# Nanobody variants against a Pseudomonas CobQ/CobB/MinD/ParA nucleotide binding domain-containing protein

Target: MKQVSKSVFNRKSIIIHNDKGGVGKSTVTINLTEAIRRATGLEDYLVVDTDPQETVNDYYDERDELGLDTPEYIARKSAILSYVQKVAHKHSFIMFDTQGADGSSSREIMTFADYMIVPVNTSGIVVNKLESLLDKVALAKANNPNMTVFIVFNMVAKSCKSLLKTYRKGVQEILDNLLAKYETNSVEAKIHICESYISHKPALYDEMVKGRNIFELAEGKSLDPRLEYEALLAEISEIVSLEMEVAA

Starting nanobody, numbered sequentially: QVQLVESGGGLVQAGGSLRLSCAASGAKFGLNFMTWFRQAPGKEREFVAAVSWSGEYTTYLPSVKGRFTISRDNAKNTVYLQMSSLKPEDTAVYYCGGARSGYDGIANAPDYWGQGTQVTVSS

Co-folded model of the target and the binder:
Amino acid sequence: MKQVSKSVFNRKSIIIHNDKGGVGKSTVTINLTEAIRRATGLEDYLVVDTDPQETVNDYYDERDELGLDTPEYIARKSAILSYVQKVAHKHSFIMFDTQGADGSSSREIMTFADYMIVPVNTSGIVVNKLESLLDKVALAKANNPNMTVFIVFNMVAKSCKSLLKTYRKGVQEILDNLLAKYETNSVEAKIHICESYISHKPALYDEMVKGRNIFELAEGKSLDPRLEYEALLAEISEIVSLEMEVAA
Amino acid sequence: QVQLVESGGGLVQAGGSLRLSCAASGAKFGLNFMTWFRQAPGKEREFVAAVSWSGEYTTYLPSVKGRFTISRDNAKNTVYLQMSSLKPEDTAVYYCGGARSGYDGIANAPDYWGQGTQVTVSS
Repeated sequence: MKQVSKSVFNRKSIIIHNDKGGVGKSTVTINLTEAIRRATGLEDYLVVDTDPQETVNDYYDERDELGLDTPEYIARKSAILSYVQKVAHKHSFIMFDTQGADGSSSREIMTFADYMIVPVNTSGIVVNKLESLLDKVALAKANNPNMTVFIVFNMVAKSCKSLLKTYRKGVQEILDNLLAKYETNSVEAKIHICESYISHKPALYDEMVKGRNIFELAEGKSLDPRLEYEALLAEISEIVSLEMEVAA
Repeated sequence: QVQLVESGGGLVQAGGSLRLSCAASGAKFGLNFMTWFRQAPGKEREFVAAVSWSGEYTTYLPSVKGRFTISRDNAKNTVYLQMSSLKPEDTAVYYCGGARSGYDGIANAPDYWGQGTQVTVSS
């Protein structure tokens, strides 16, 4: 098991973002947040749901009604910068779930985000839509050059797992072409295409509507998603730790 | 090593104007939000203004909004605080702050502080 450093996530702002709906942003928000808590022991974190659908907020409402261990959470659509400035001193980290269709809240958060997680599904590899998304990521980097970006394949069907290497190459080529326009490359821009991925498991993930996360689902069943989130977290931690060593 | 150096403080009459500067060095990729704080004698340090990397986003202490303007020039690695319509209650030592993380920058919890510059507003 790769180690996860507490310092990588303590006092960090994390945004889960993609303009396109149907890429599993809310599921990633919930389960990655729990992965961080379990691996680091950070407890005073805040989850901010900026999506008008409020899927993440509704999930935590259900947990709270069931008496389950629930972080501080809030639904908020506007004035994110000023709100965060008031409350950040109280939290060990802040996780943001974003609006899938409109980037206005997302643009504000990107000005101070430390990490951006960009979940993409295999249909998100269609050139025009992926290129538009990556261009927005590059523009966000122009407004926050120290932000580290992680592109993560999510909802990966079993039949697509053997194609991931090809998909990563395709995403890298698009990214390289876009970044050349900004006179940089993915290493300098701190934009990473993760090796880790999250499988498409609708039967498992549909049970989350009952206020549970993948770490709480029945032991011995669907272990892959727990291991996949742990691997993603370890990959993020390793990359950021190396960046912190170089910066020091 | 990151160093922040304030300048431009001094004595000014009420109603007057003053421009503070904060020169940053050793932060090759910059500090995300740069922030001004102030501390009057016997009081706790308080947030005054912050500016994002691009300059597009600014926040202000309500009592200075409309009178103070924060800006930055990334080519010079310098942050400015233009103060106008100064009042005796603005008298304080003004500190420039910055953080490595975006979180700490916006949280008013900078890792790096300047030595401060005295602003005195006479009545």

All structures and binding outcomes here are computed, not measured.

## S54→M and Y103→F

Binder S54 touches target N143. Y103, in CDR3, nestles among target R11, K12, S13, A88, F93 and I94, hydrogen-bonding to the A88 and H91 backbones. Do these replacements improve affinity?

No, predicted affinity is steady, and the starting design stays. M54 still touches N143. F103 loses those two bonds but keeps the packing, suggesting that the ring matters more than its hydroxyl.

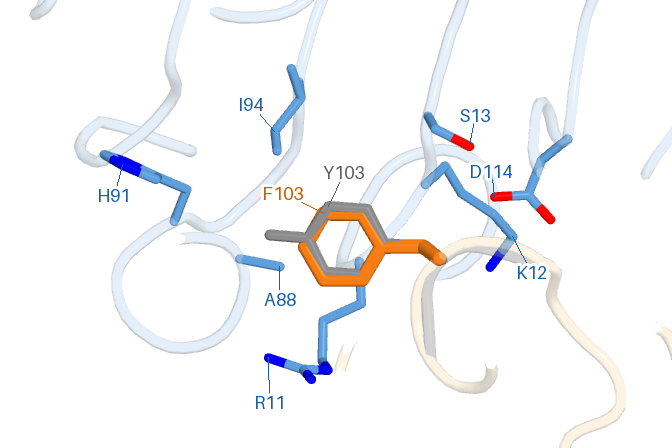
Y103→F near target R11, A88 and H91, with the old side chain gray, the new one orange and target residues blue. Here and below, any dashes link polar atoms that lie close in one sampled model; the text counts only contacts that most of the models share.

## S101→D and D104→E

In CDR3, S101 grazes target R11 and D114, and D104 forms a salt bridge with R11. Suppose both are replaced: would the nanobody bind more poorly?

Yes, far more poorly in the prediction, with no reliable complex. An acid at 101 may repel target D114, though the longer E104 could also contribute.

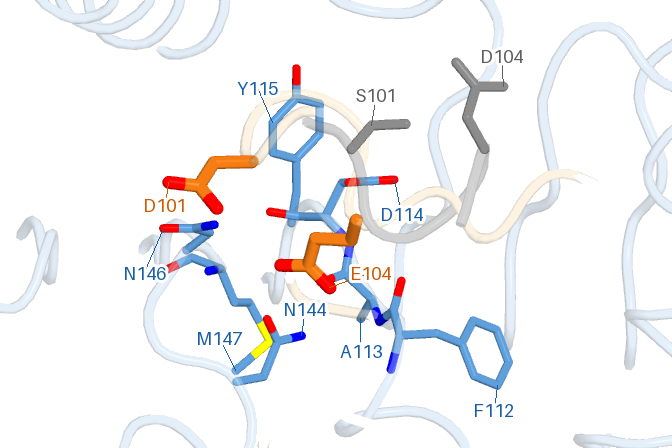
S101→D and D104→E, laid onto the earlier pose, near target D114 and N146.

## G30→S and N32→V

In CDR1, the G30 backbone hydrogen-bonds to target N146, while N32 bonds to target N144 and the T111 backbone. Tighter or looser binding?

Looser, by prediction. S30 keeps the backbone bond and adds contact with P145, but V32 merely rests against N146. Valine's side chain cannot hydrogen-bond, which probably explains the decline.

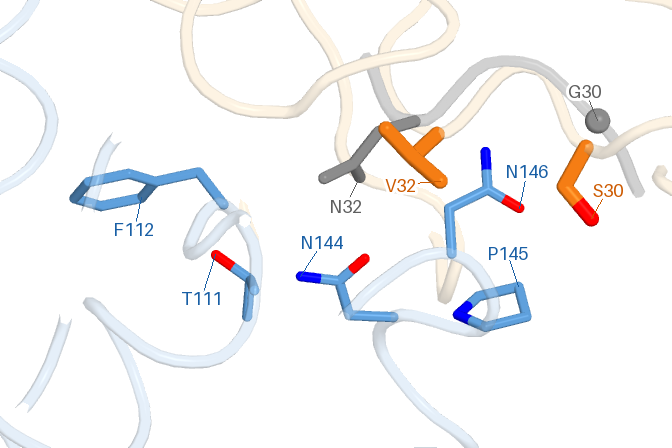
G30→S and N32→V near target T111, N144 and N146.

## G30→P and N32→K

The same two binder residues tie CDR1 to target N146, N144 and T111. Does affinity improve with proline and lysine here?

No, predicted affinity drops sharply, and no dependable pose emerges. Long, charged lysine may fit poorly where a neutral amide made hydrogen bonds, but neither replacement is tested alone.

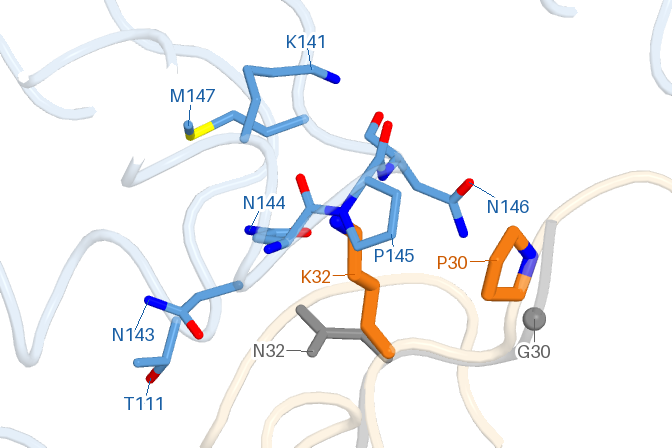
G30→P and N32→K, laid onto the earlier pose, near target T111, N144 and N146.

## F33→L, Y57→W, R100→T and N108→D

Binder F33 lies against target L81 and F112, and Y57 against target L81, E108 and T111. Binder R100 skims N146 and A247, and N108 skims Q85. Would this variant be a poorer binder?

Yes, a much poorer one is predicted, without a trustworthy pose. Bulky tryptophan might crowd the target's helices, but four simultaneous changes obscure the cause.

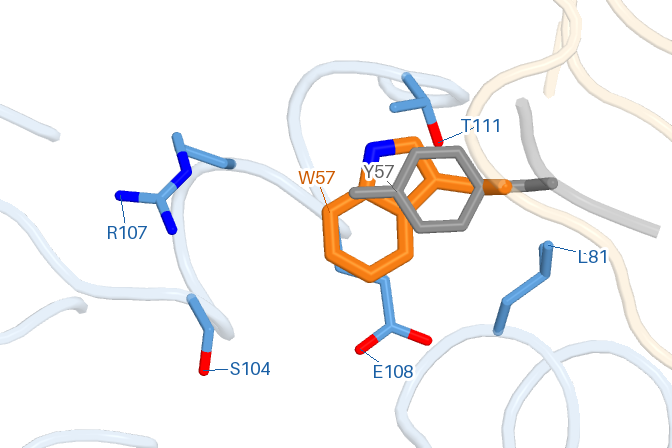
Y57→W near target L81, R107, E108 and T111.

## G30→R, N32→F, G102→S and N108→D

Binder G30 and N32 hold the target's N144–N146 loop, the G102 backbone bonds to target D114, and N108 brushes target Q85. Is binding tighter or looser?

Far looser in the model, which cannot place the nanobody reliably. Phenylalanine cannot reproduce the amide's bonds at 32, and a side chain at 102 may disturb CDR3.

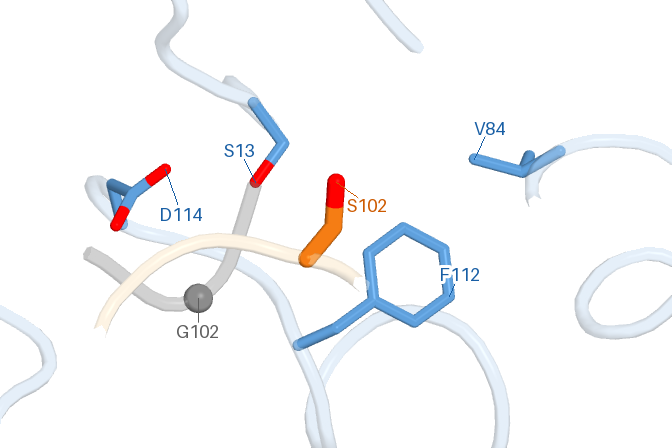
G102→S, laid onto the earlier pose, near target S13, F112 and D114.

## F29→Y, A50→F, Y103→G and I106→V

Binder F29 lightly touches target P145 and N146, and A50 grazes Q85. Y103 fills the pocket around target F93, and I106 meets L81, Q85 and F112. Does affinity rise?

No, computed affinity falls steeply, leaving no credible pose. Glycine would empty the pocket, the likeliest cause among the four.

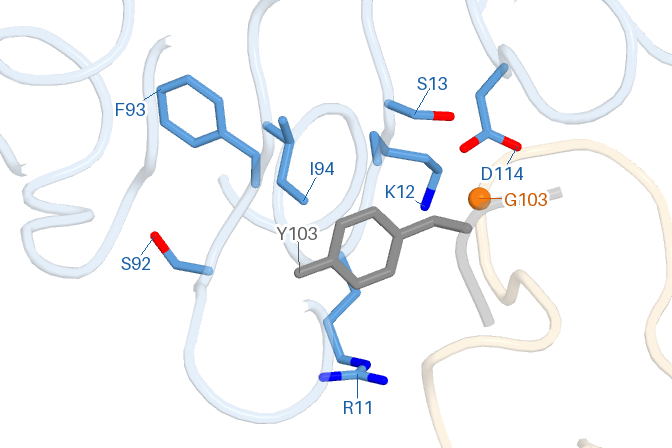
Y103→G, laid onto the earlier pose, near target R11, F93 and I94.

## N32→Q, S52→T, W53→F and Y103→F

Binder N32 bonds to target T111 and N144, and Y103 occupies its pocket. In CDR2, S52 has no consistent contact and W53 covers target N143 and P145. Suppose all four change: is the binder poorer?

No, it is predicted to be better and becomes the best design so far, carrying all four forward. Q32 keeps the T111 bond and rests on N144, T52 just reaches L81 and T111, and F53 retains tryptophan's partners. F103 stays in the pocket. These conservative changes may refine the fit, though none earns individual credit.

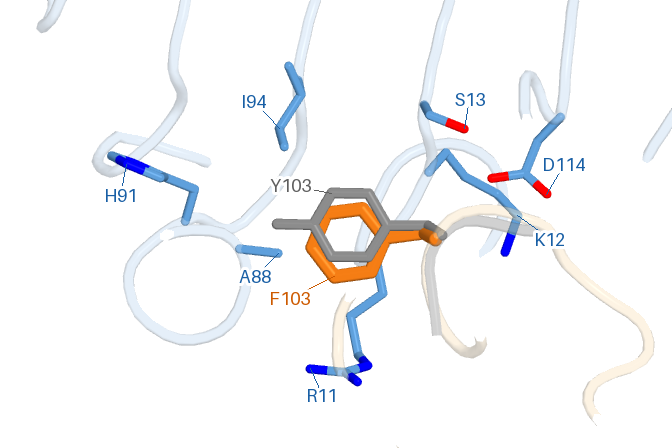
Y103→F near target R11, A88, H91 and I94.

## G30→P and R100→L

In the best design so far, binder G30 and R100 both hydrogen-bond through their backbones to target N146. Tighter or looser with these replacements?

Tighter, the model predicts, and both are kept. The two bonds survive, and P30 adds packing against target P145. Proline may also stiffen CDR1, although L100 could share the credit. The earlier setback with P30 therefore probably reflects K32 or its surroundings.

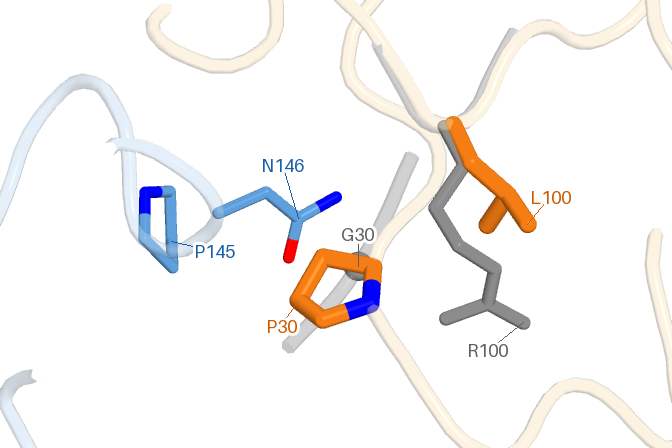
G30→P and R100→L near target P145 and N146.

## F29→Y, F33→Y, G102→F and A109→F

Binder F29 now touches target A247, F33 meets L81 and F112, G102 bonds to D114, and A109 grazes R11. Do these replacements strengthen binding?

No, predicted affinity drops a long way. Y29 and F109 keep the old contacts. F102 retains the backbone bond and reaches target F112, while Y33 loses F112 and binder T59 loses its hydrogen bond to target Q85. The added bulk may unsettle neighboring contacts.

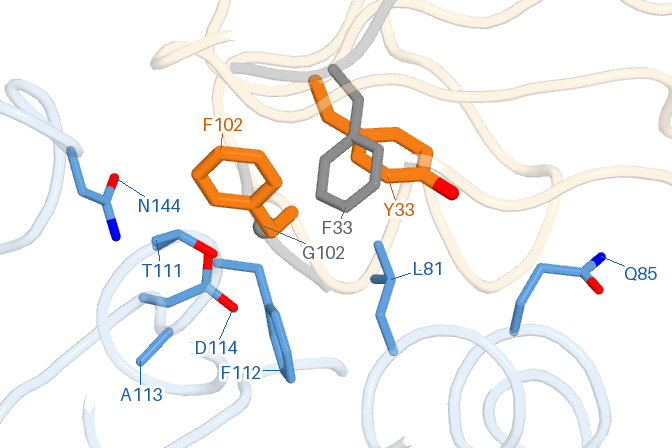
G102→F and F33→Y near target L81, F112 and D114.

## F29→L, T52→A, G102→S and G105→P

Binder F29 rests on target A247 and T52 on T111, while G102 bonds to D114 and G105 brushes Q85. Would this variant bind less well?

Yes, much less well by prediction, and its pose is uncertain. Losing two glycines may prevent CDR3 from adopting the shape that seats F103.

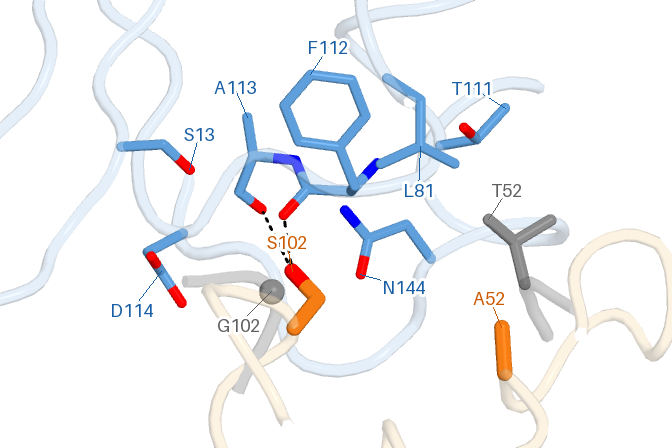
G102→S and T52→A, laid onto the earlier pose, near target T111, F112 and D114.

## F29→R, F33→I, F53→L and D104→N

Binder F29 contacts target A247, F33 contacts L81 and F112, and F53 contacts N143 and P145. D104 is the residue that began with a salt bridge to target R11. Tighter or looser binding?

Tighter in the prediction, so all four join the best design so far. R29 meets N146, I33 only skims T111 and F112, L53 keeps P145, and N104 has no stable partner. Elsewhere, binder Q32 gains a bond to the N143 backbone, F103 regains S13, and T59 switches its bond from Q85 to S82. Smaller side chains may let the loops settle differently, but the contacts do not fully explain the gain.

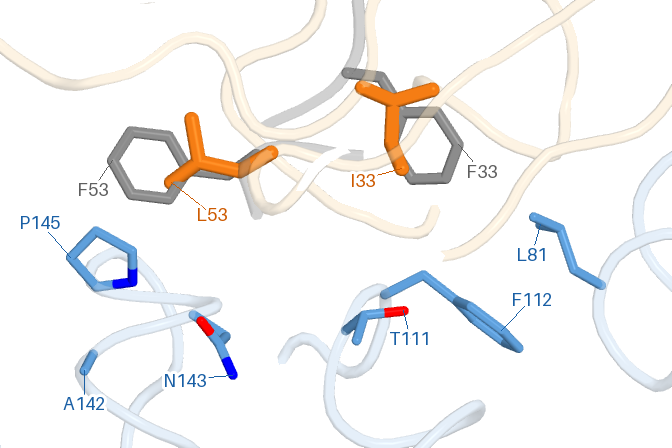
F53→L and F33→I near target T111, F112 and P145.

## Q32→F, T52→S, F103→Y and A107→S

Binder Q32 bonds to the backbones of target T111 and N143. T52 touches T111, F103 fills the pocket, and A107 touches A88. Does affinity improve?

No, modelled affinity falls heavily, with no reliable complex. The starting design accommodates S52 and Y103, so suspicion falls mainly on the loss of glutamine's hydrogen bonds.

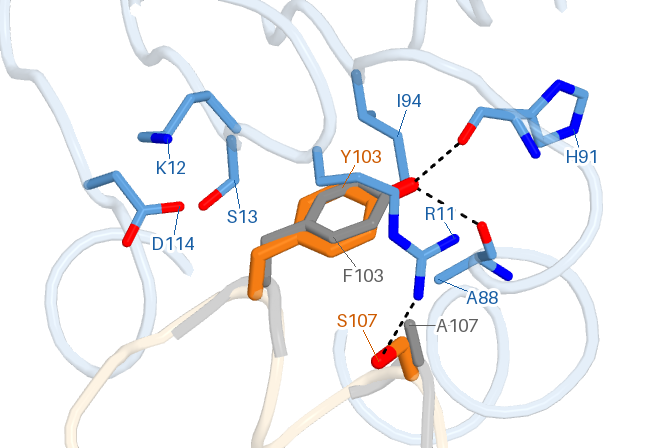
F103→Y and A107→S near target R11, A88 and H91.

## Y57→S, T59→K, L100→F and F103→L

Binder Y57 bonds to target R107 and lies against E108 and T111. T59 meets L81, S82 and Q85, L100 bonds to N146, and F103 sits in its pocket. Suppose these change: is binding poorer?

Yes, far poorer as computed, and no convincing pose appears. Removing two well-packed rings probably costs contact, and lysine may be too long for threonine's place.

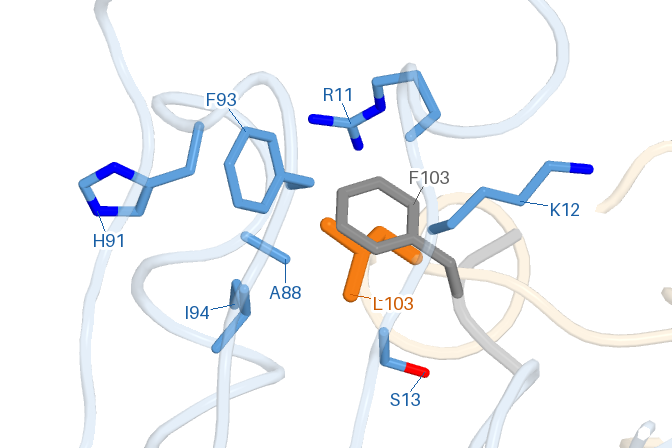
F103→L near target R11, A88, F93 and I94.

## R29→D, T52→V, L53→N and G102→N

Binder R29 touches target N146, T52 touches T111, L53 touches P145, and G102 bonds to D114. Tighter or looser?

Looser, according to the prediction. D29 only grazes N146 and A247, V52 adds F112, and N53 keeps P145. N102 gains packing on F112 and bonds to N144 and the A113 backbone, but binder Q32 loses both backbone bonds and its N144 contact. N102 may displace Q32, giving up more than it adds.

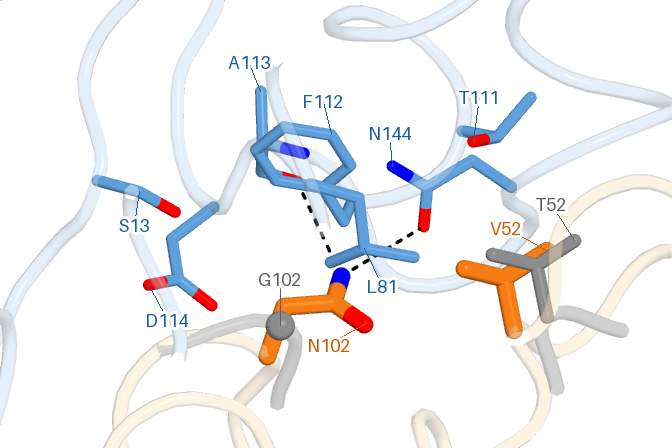
G102→N and T52→V near target T111, F112, D114 and N144.

## What this target wants from a binder

The best design overall carries F29→R, G30→P, N32→Q, F33→I, S52→T, W53→L, R100→L, Y103→F and D104→N. It has a confidently modelled interface and is predicted to bind far better than the start.

Final nanobody: QVQLVESGGGLVQAGGSLRLSCAASGAKRPLQIMTWFRQAPGKEREFVAAVTLSGEYTTYLPSVKGRFTISRDNAKNTVYLQMSSLKPEDTAVYYCGGALSGFNGIANAPDYWGQGTQVTVSS

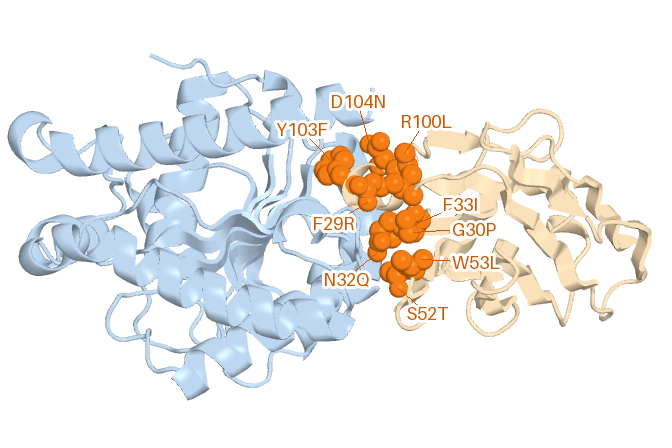
The final complex, with the target pale blue, the binder pale orange and side chains that differ from the start as orange spheres.

The predictions favor an aromatic ring at binder position 103, in the pocket around target F93 and I94, with its hydroxyl optional. They favor a neutral amide at 32 that reaches the target's backbone, and glycine at 102 beside target D114. Proline at 30 and leucine at 53 suit target P145, while the backbones at 30 and 100 hold N146. Binder Y57, T59 and I106 cover the target's helices, and E56 pairs with target R107.

The models disfavor variants that remove the amide at 32, add a side chain at 102, or lose the ring at 57 or 103. Every replacement came with others, so these preferences remain inferences.